Biochemist: The target is a resolvase/invertase-type recombinase catalytic domain-containing protein from Eubacteriales.

Target sequence: MEHKRTWIYCRVAYPDAHALASQQAALEAFAEKQGFEIAGTTAEQAGRLDFSRRGLTEVSNAVDAGEVDLLLVANLSRLGRDVVKTDAYLRWLEDRLVEVVCADGMVPQTATEILHELMKASVAN

Starting nanobody, numbered sequentially: DVQLVESGGGLVQPGGSLRLSCAASESISSINKLAWYRQGPGEQRELVAVITSEGKTHYADSVKGRFTISRDNAKNMVYLLMSNLRPEDTAVYYCNRRGREPWGQGTQVTVSS

A model of the two together, with the target as the first chain:
């Protein structure tokens, strides 16, 4: 059985090594439970609105190389808080045949659903 | 553990067509993503096309509309139909499982007048 090659992406907005490590450990445990093969992990401190950030660029390069089946994040807000840019990134991944899984629930399919999820994560964050 | 052997390359004129074949040593029915890559002289290997077990495809922008990837699980074959070939399509073409080692020897495509 061929396992999904999974890239784990972790992000915190402010310096908090414990929060970042906890996010990564939870996602690694989630991937193991689901039978996902961890192909790479990116963890960074970066602002929620910068879609040109180093860590996300690293993910995008792996996706473009055809090396990723699935992107795993704790919640949608880890990708960013801008609804339009988040939707564009999700569509970019879909075009490259990359599934997105959020450990906290289901991935939104529309701009309205994306907005709703980002509002939830803002309150919880 | 699955060997993929490329064939069908050759010399073609600009605007020509060519079909590349990739023969697998074992069943490909359990392999989700199969892909064609290419490497031009002095260049890094780049993704050309991907096909999933469900038949979904993705193409590099440089080949969209000109190339078609397909797979035949019953025959353990992957194909790349190349149309309207350009000199910049000149490369060694490789069939592979999502960029994993090992790589085959590839098949040379040369587009020249």
């Amino acid at each position: 059985m061929e396992h999904k090659r999974t890239w784990i992406y972790c992000r915190v907005a402010y310096p908090d090594a414990h929060a970042l490590a906890s996010q990564q450990a939870a996602l690694e445990a989630f991937a193991e439970k689901q039978g996902f093969e961890i192909a790479g992990t990116t963890a960074e401190q970066a602002g929620r609105l910068d879609f040109s950030r180093r860590g996300l660029t690293e993910v995008s390069n792996a996706v473009d190389a055809g090396e990723v089946d699935l992107l795993l994040v704790a919640n949608l807000s880890r990708l960013g808080r801008d609804v339009v840019k988040t939707d564009a990134y999700l569509r970019w991944l879909e075009d490259r045949l990359v599934e997105v899984v959020c450990a906290d629930g289901m991935v939104p399919q529309t701009a309205t659903e994306i907005l709703h999820e980002l509002m939830k994560a803002s309150v919880a964050n | 553990d699955v060997q993929l052997v490329e064939s069908g390359g050759g010399l073609v004129q600009p605007g020509g067509s060519l079909r590349l074949s990739c023969a697998a040593s074992e069943s490909i029915s359990s392999i989700n993503k199969l892909a064609w890559y290419r490497q031009g002289p002095g260049e890094q290997r780049e993704l050309v096309a991907v096909i999933t077990s469900e038949g979904k495809t993705h193409y590099a922008d440089s080949v969209k509309g000109r190339f078609t990837i397909s797979r035949d699980n019953a025959k353990n074959m992957v194909y790349l139909l190349m149309s309207n070939l350009r000199p910049e399509d000149t490369a060694v073409y490789y069939c592979n499982r999502r960029g994993r080692e090992p790589w085959g020897q590839g098949t040379q495509v040369t587009v020249s007048s």

Structural biologist: Every structure and binding outcome here is a computer prediction, not a measurement.

Biochemist: What does V50A/R98K do, in the binder's CDR2 and CDR3?

Structural biologist: Computed binding is essentially unchanged, so the starting design remains our reference. Ala50 only grazes target Leu97, where valine packed. Lys98 keeps the backbone hydrogen bond to target Arg5 but loses arginine's salt bridges to Glu2 and Asp69, which seem dispensable in this combination.

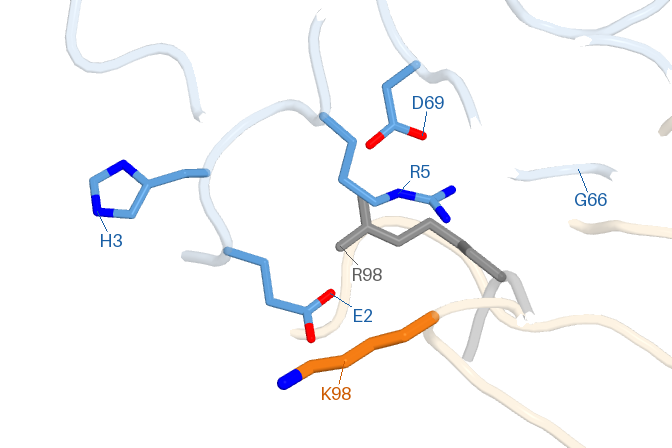
R98K near target Glu2, Arg5 and Asp69, with the old side chain gray, the new one orange and target residues blue. Dashes in these pictures mark polar contacts in a single prediction; only those that persist from model to model count as bonds in the text.

Biochemist: And K33F/R98I, in CDR1 and CDR3?

Structural biologist: It ranks far lower, with no reliable pose. In the reference, binder Lys33 and Arg98 both form salt bridges with target Asp69. Hydrophobic replacements may leave that acid without a partner.

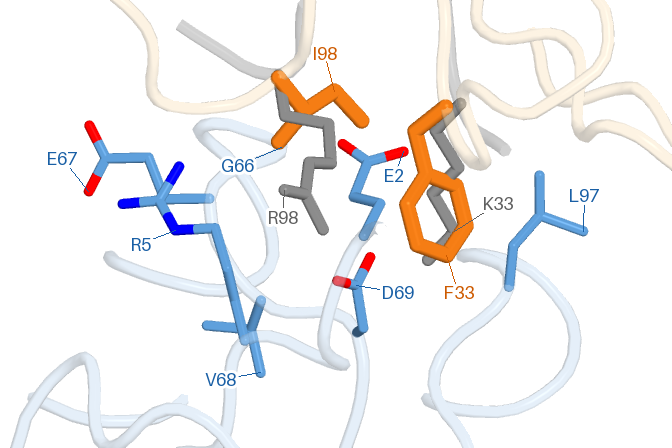
K33F/R98I overlaid on the reference pose, near target Glu2, Arg5, Asp69 and Leu97.

Biochemist: How about T57V/R97N, in CDR2 and CDR3?

Structural biologist: Computed binding goes up, making this the reference. Binder Asn97 hydrogen-bonds to target Glu2 in place of arginine's salt bridge, while Val57, like threonine, just brushes target Leu97. These contacts don't explain the gain or say which mutation supplies it.

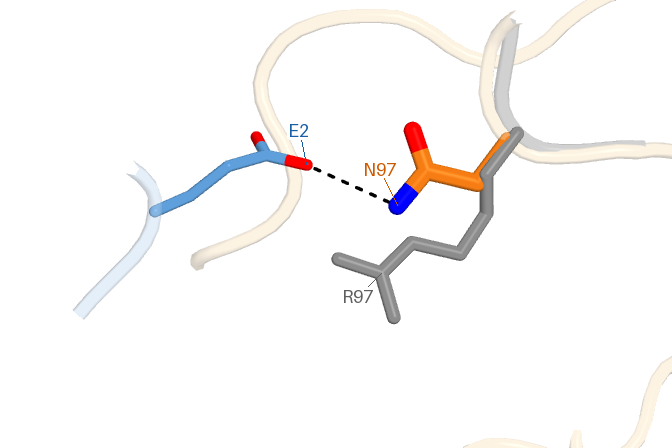
R97N beside target Glu2.

Biochemist: What about I31E/T52L, in CDR1 and CDR2?

Structural biologist: The mutant ranks much lower and has no dependable pose. Binder Ile31 only skimmed target Glu2, as Thr52 did Leu97. Glutamate might repel Glu2, or leucine might fit poorly, but the effects can't be separated.

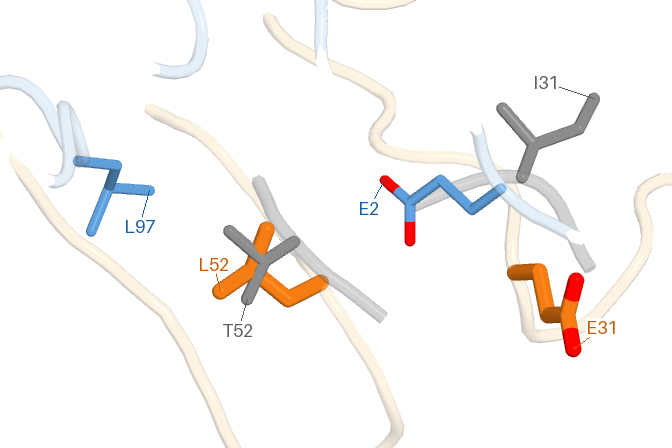
I31E/T52L with target Glu2 and Leu97.

Biochemist: What happens with R98N alone?

Structural biologist: Computed binding drops sharply, and the pose becomes uncertain. Binder Arg98 packed against target Glu2, Arg5 and Asp69, pairing its charge with the acids. Short, neutral asparagine can't form those salt bridges, though its own fit in the loop could equally be the trouble.

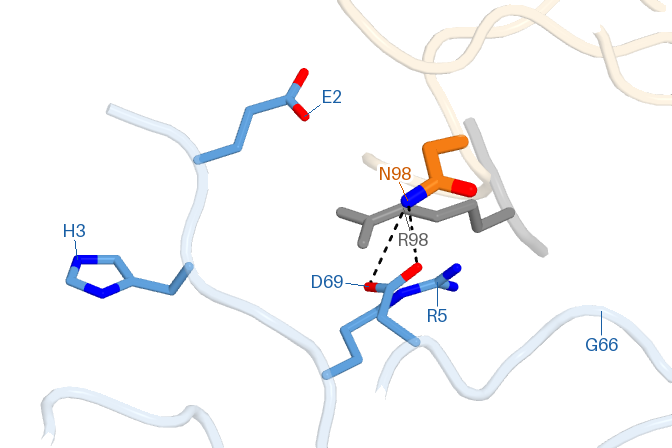
R98N near target Glu2, Arg5 and Asp69.

Biochemist: And T52V by itself?

Structural biologist: It ranks far below the reference, with no trustworthy pose. Binder Thr52 hardly met target Leu97, so contacts offer little explanation. Valine has nearly the same shape but lacks the hydroxyl, which perhaps supports CDR2's conformation.

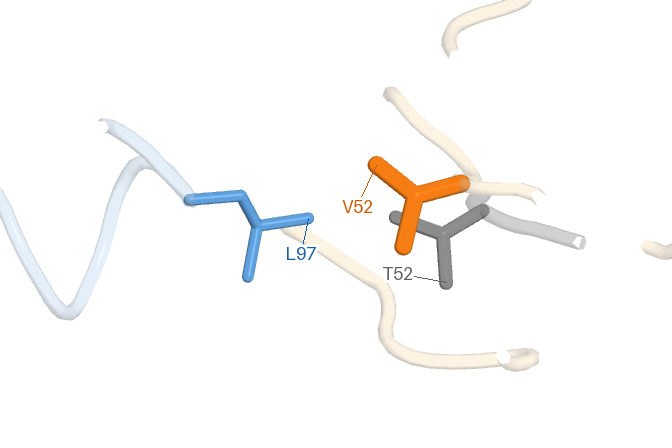
T52V beside target Leu97.

Biochemist: What does K33N/R98H give?

Structural biologist: A steep fall in computed binding, and no settled pose. Binder Lys33 reached target Asp69 and the backbone of Leu97, while Arg98 paired with Glu2 and Asp69. The replacements are polar but shorter and largely uncharged, so polarity alone seems insufficient.

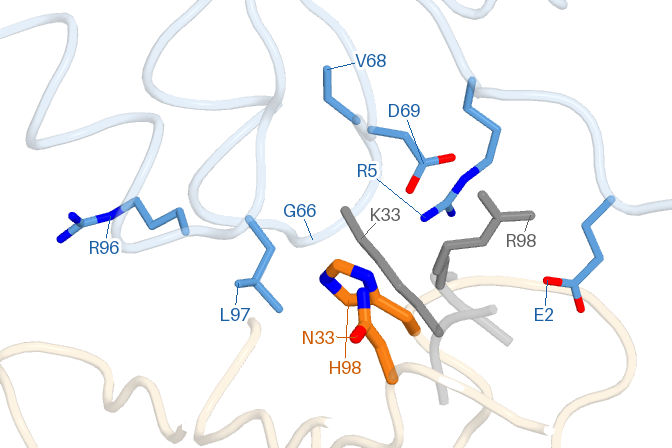
K33N/R98H near target Glu2, Arg5, Asp69 and Leu97.

Biochemist: How does N32Y fare, in CDR1?

Structural biologist: It ranks higher and becomes the reference. Binder Tyr32 keeps asparagine's backbone hydrogen bond to target Glu2 and adds packing against Lys4 and Asp69. The broad ring probably covers surface that asparagine couldn't reach. Binder Lys33 also gains a hydrogen bond to the backbone of target Val68, while Arg98 loses its backbone bond to target Arg5.

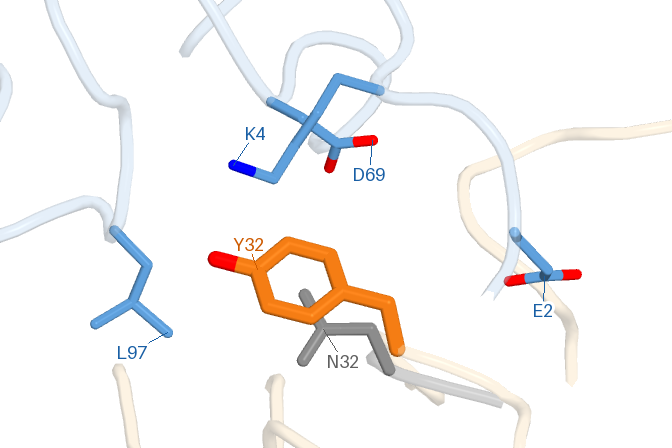
N32Y with target Glu2, Lys4 and Asp69.

Biochemist: What about V50W, in CDR2?

Structural biologist: Computed binding goes down heavily, with no convincing pose. Binder Val50 packed against target Leu97. Since the smaller alanine was tolerated alongside R98K, tryptophan is probably too bulky for this spot.

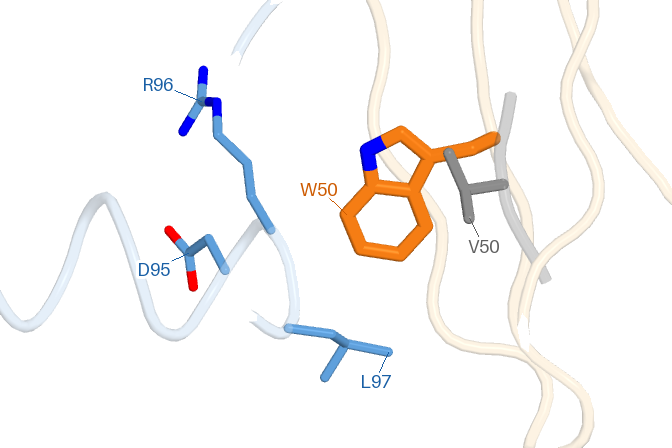
V50W near target Asp95, Arg96 and Leu97.

Biochemist: And Y32R/H58Q, in CDR1 and CDR2?

Structural biologist: That ranks far lower, and its placement is unresolved. Binder Tyr32 lay against target Lys4 and Asp69, while His58 hydrogen-bonded to the Asp95 backbone and packed against Arg96 and Leu97. Losing either ring could matter, as could putting arginine near Lys4's positive charge.

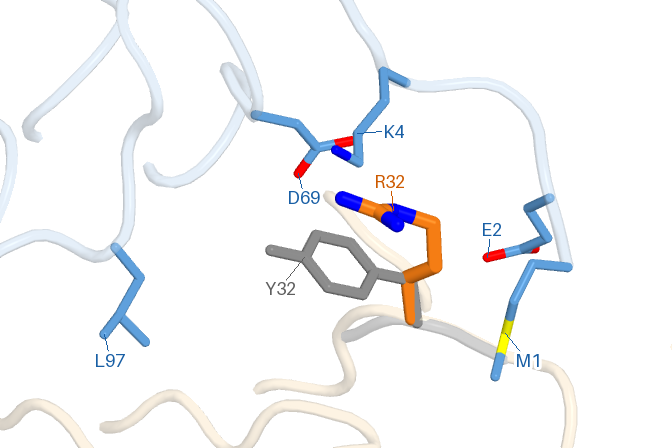
Y32R overlaid on the reference pose, near target Glu2, Lys4 and Asp69.

Biochemist: What comes of I31Y/K56I, in the same loops?

Structural biologist: Computed binding falls a long way, leaving no reliable pose. Binder Ile31 and Lys56 made only glancing contact with target Glu2 and Leu97, respectively, so the old contacts don't account for it.

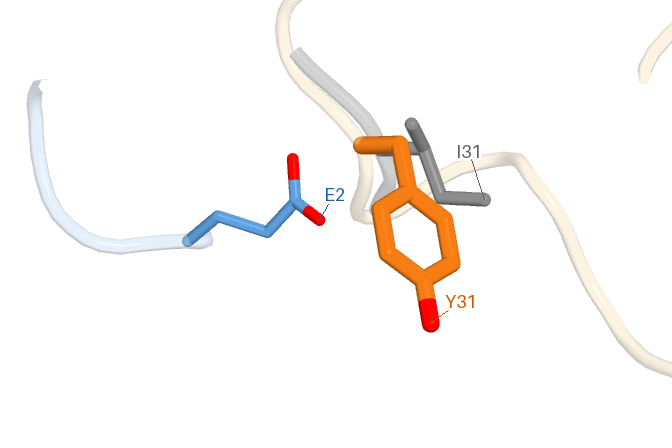
I31Y overlaid on the reference pose, beside target Glu2.

Biochemist: How about S30F/K33F, both in CDR1?

Structural biologist: The pair ranks much lower, without a credible pose. Binder Ser30 only brushed target Met1 and Glu2, but Lys33 bonded to Asp69 and the backbones of Val68 and Leu97. Phenylalanine can't make those polar bonds, a plausible cause, though S30F may contribute.

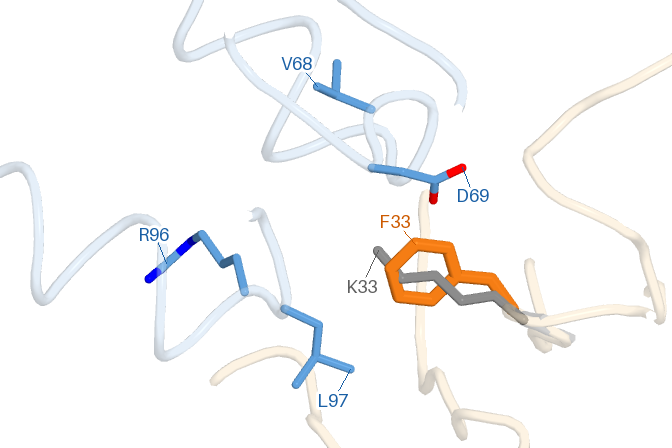
K33F overlaid on the reference pose, near target Val68, Asp69 and Leu97.

Biochemist: And I31Y/K33F together?

Structural biologist: Computed binding goes far down, and the nanobody sits differently. Binder Tyr31 packs against target Glu2, which isoleucine only grazed. Phe33 gives up lysine's polar bonds and lies against target Glu94, Leu97, Val98 and Glu99. The new packing apparently doesn't compensate for the lost arrangement.

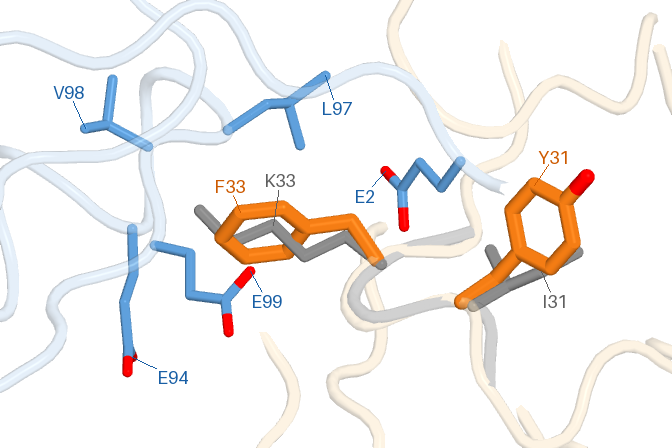
I31Y/K33F near target Glu2, Glu94, Leu97, Val98 and Glu99, with the reference binder overlaid on the mutant's pose.

Biochemist: What does N97R/R98G do in CDR3?

Structural biologist: This mutant ranks higher and takes over as the reference. Binder Arg97 returns, turning a hydrogen bond with target Glu2 into a salt bridge. Gly98 gives up arginine's bonds to target Glu2, His3 and Asp69 but makes a backbone hydrogen bond to Arg5. Glycine may allow a loop shape that asparagine didn't, while Arg97 supplies the charge, though neither mutation is isolated.

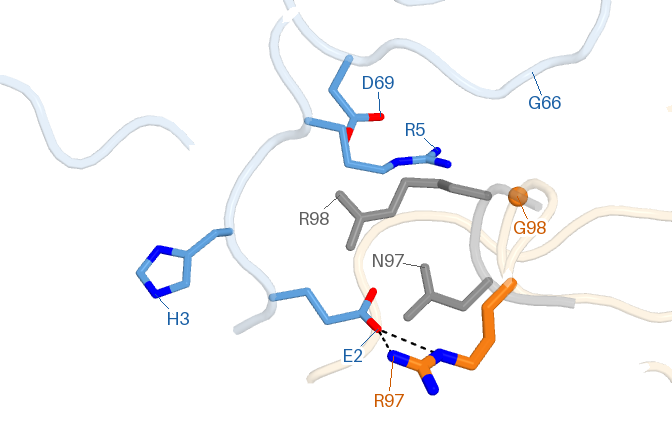
N97R/R98G near target Glu2, His3, Arg5 and Asp69.

Biochemist: What about V57T/R100S, in CDR2 and CDR3?

Structural biologist: Computed binding goes down, so the reference stays. Binder position 57 just brushes target Leu97 either way. Arg100 formed a salt bridge with target Glu2 and packed against Arg5 despite their like charges, whereas Ser100 makes no lasting contact. That loss may be responsible, but V57T could share the blame.

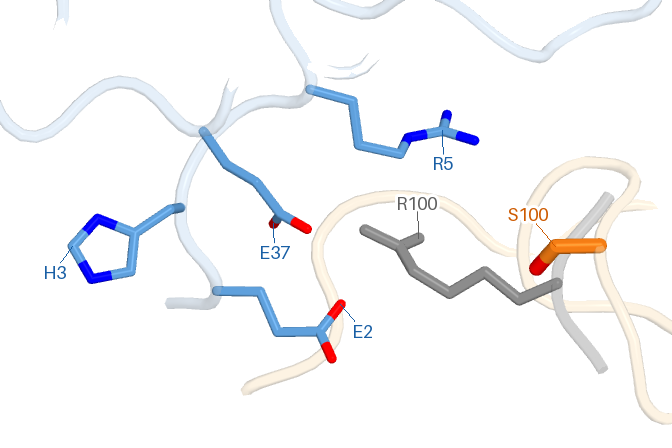
R100S near target Glu2, His3, Arg5 and Glu37.

Biochemist: And R97A alone?

Structural biologist: It ranks lower than the reference. Binder Arg97's salt bridge to target Glu2 disappears, and alanine makes no stable contact in its place. As asparagine also bonded to Glu2, this position seems to benefit from a side chain that can engage that acid.

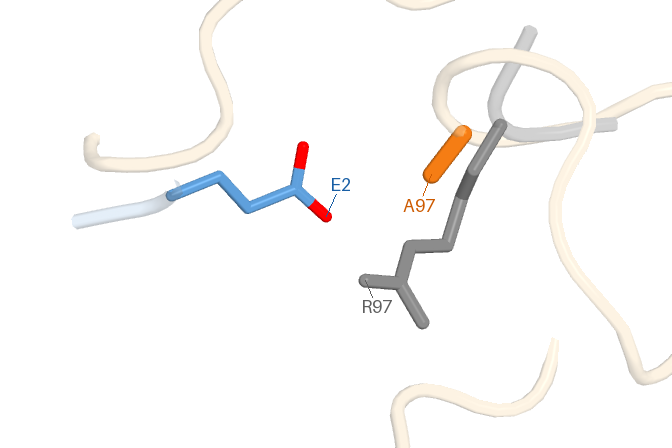
R97A beside target Glu2.

Biochemist: Which design comes out best overall?

Structural biologist: The one carrying N32Y/T57V/R98G, with Arg97 restored. It ranks far higher than the start, although its predicted interface is only moderately confident.

Final sequence: DVQLVESGGGLVQPGGSLRLSCAASESISSIYKLAWYRQGPGEQRELVAVITSEGKVHYADSVKGRFTISRDNAKNMVYLLMSNLRPEDTAVYYCNRGGREPWGQGTQVTVSS

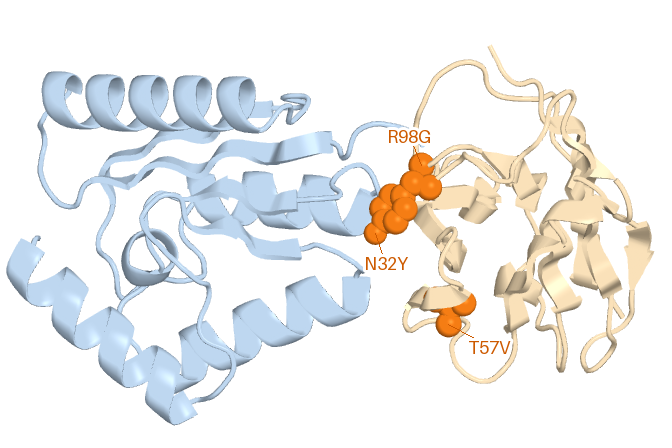
The whole final complex, with the target pale blue, the binder pale orange and side chains that differ from the start as orange spheres.

Biochemist: So what does this target want from a binder?

Structural biologist: The predictions favor positive side chains facing its acidic loop residues: binder Arg97 and Arg100 at target Glu2, and Lys33 at Asp69 and the nearby backbone. Every mutant replacing Lys33 ranks far lower, though each carries another mutation too. Tyrosine at binder position 32 adds packing against target Lys4 and Asp69, and glycine suits position 98 when Arg97 is present.

Around target Leu97, they favor compact Val50 and Thr52, with binder His58 also reaching target Asp95 and Arg96. Framework Tyr37 and Leu47 meet target Ala65, but their importance is untested.

Avoid tryptophan at binder position 50, valine at 52, alanine at 97 and, at least beside Asn97, asparagine at 98. Be cautious even with residues that hardly touch the target, since a change as small as T52V can sharply reduce predicted binding.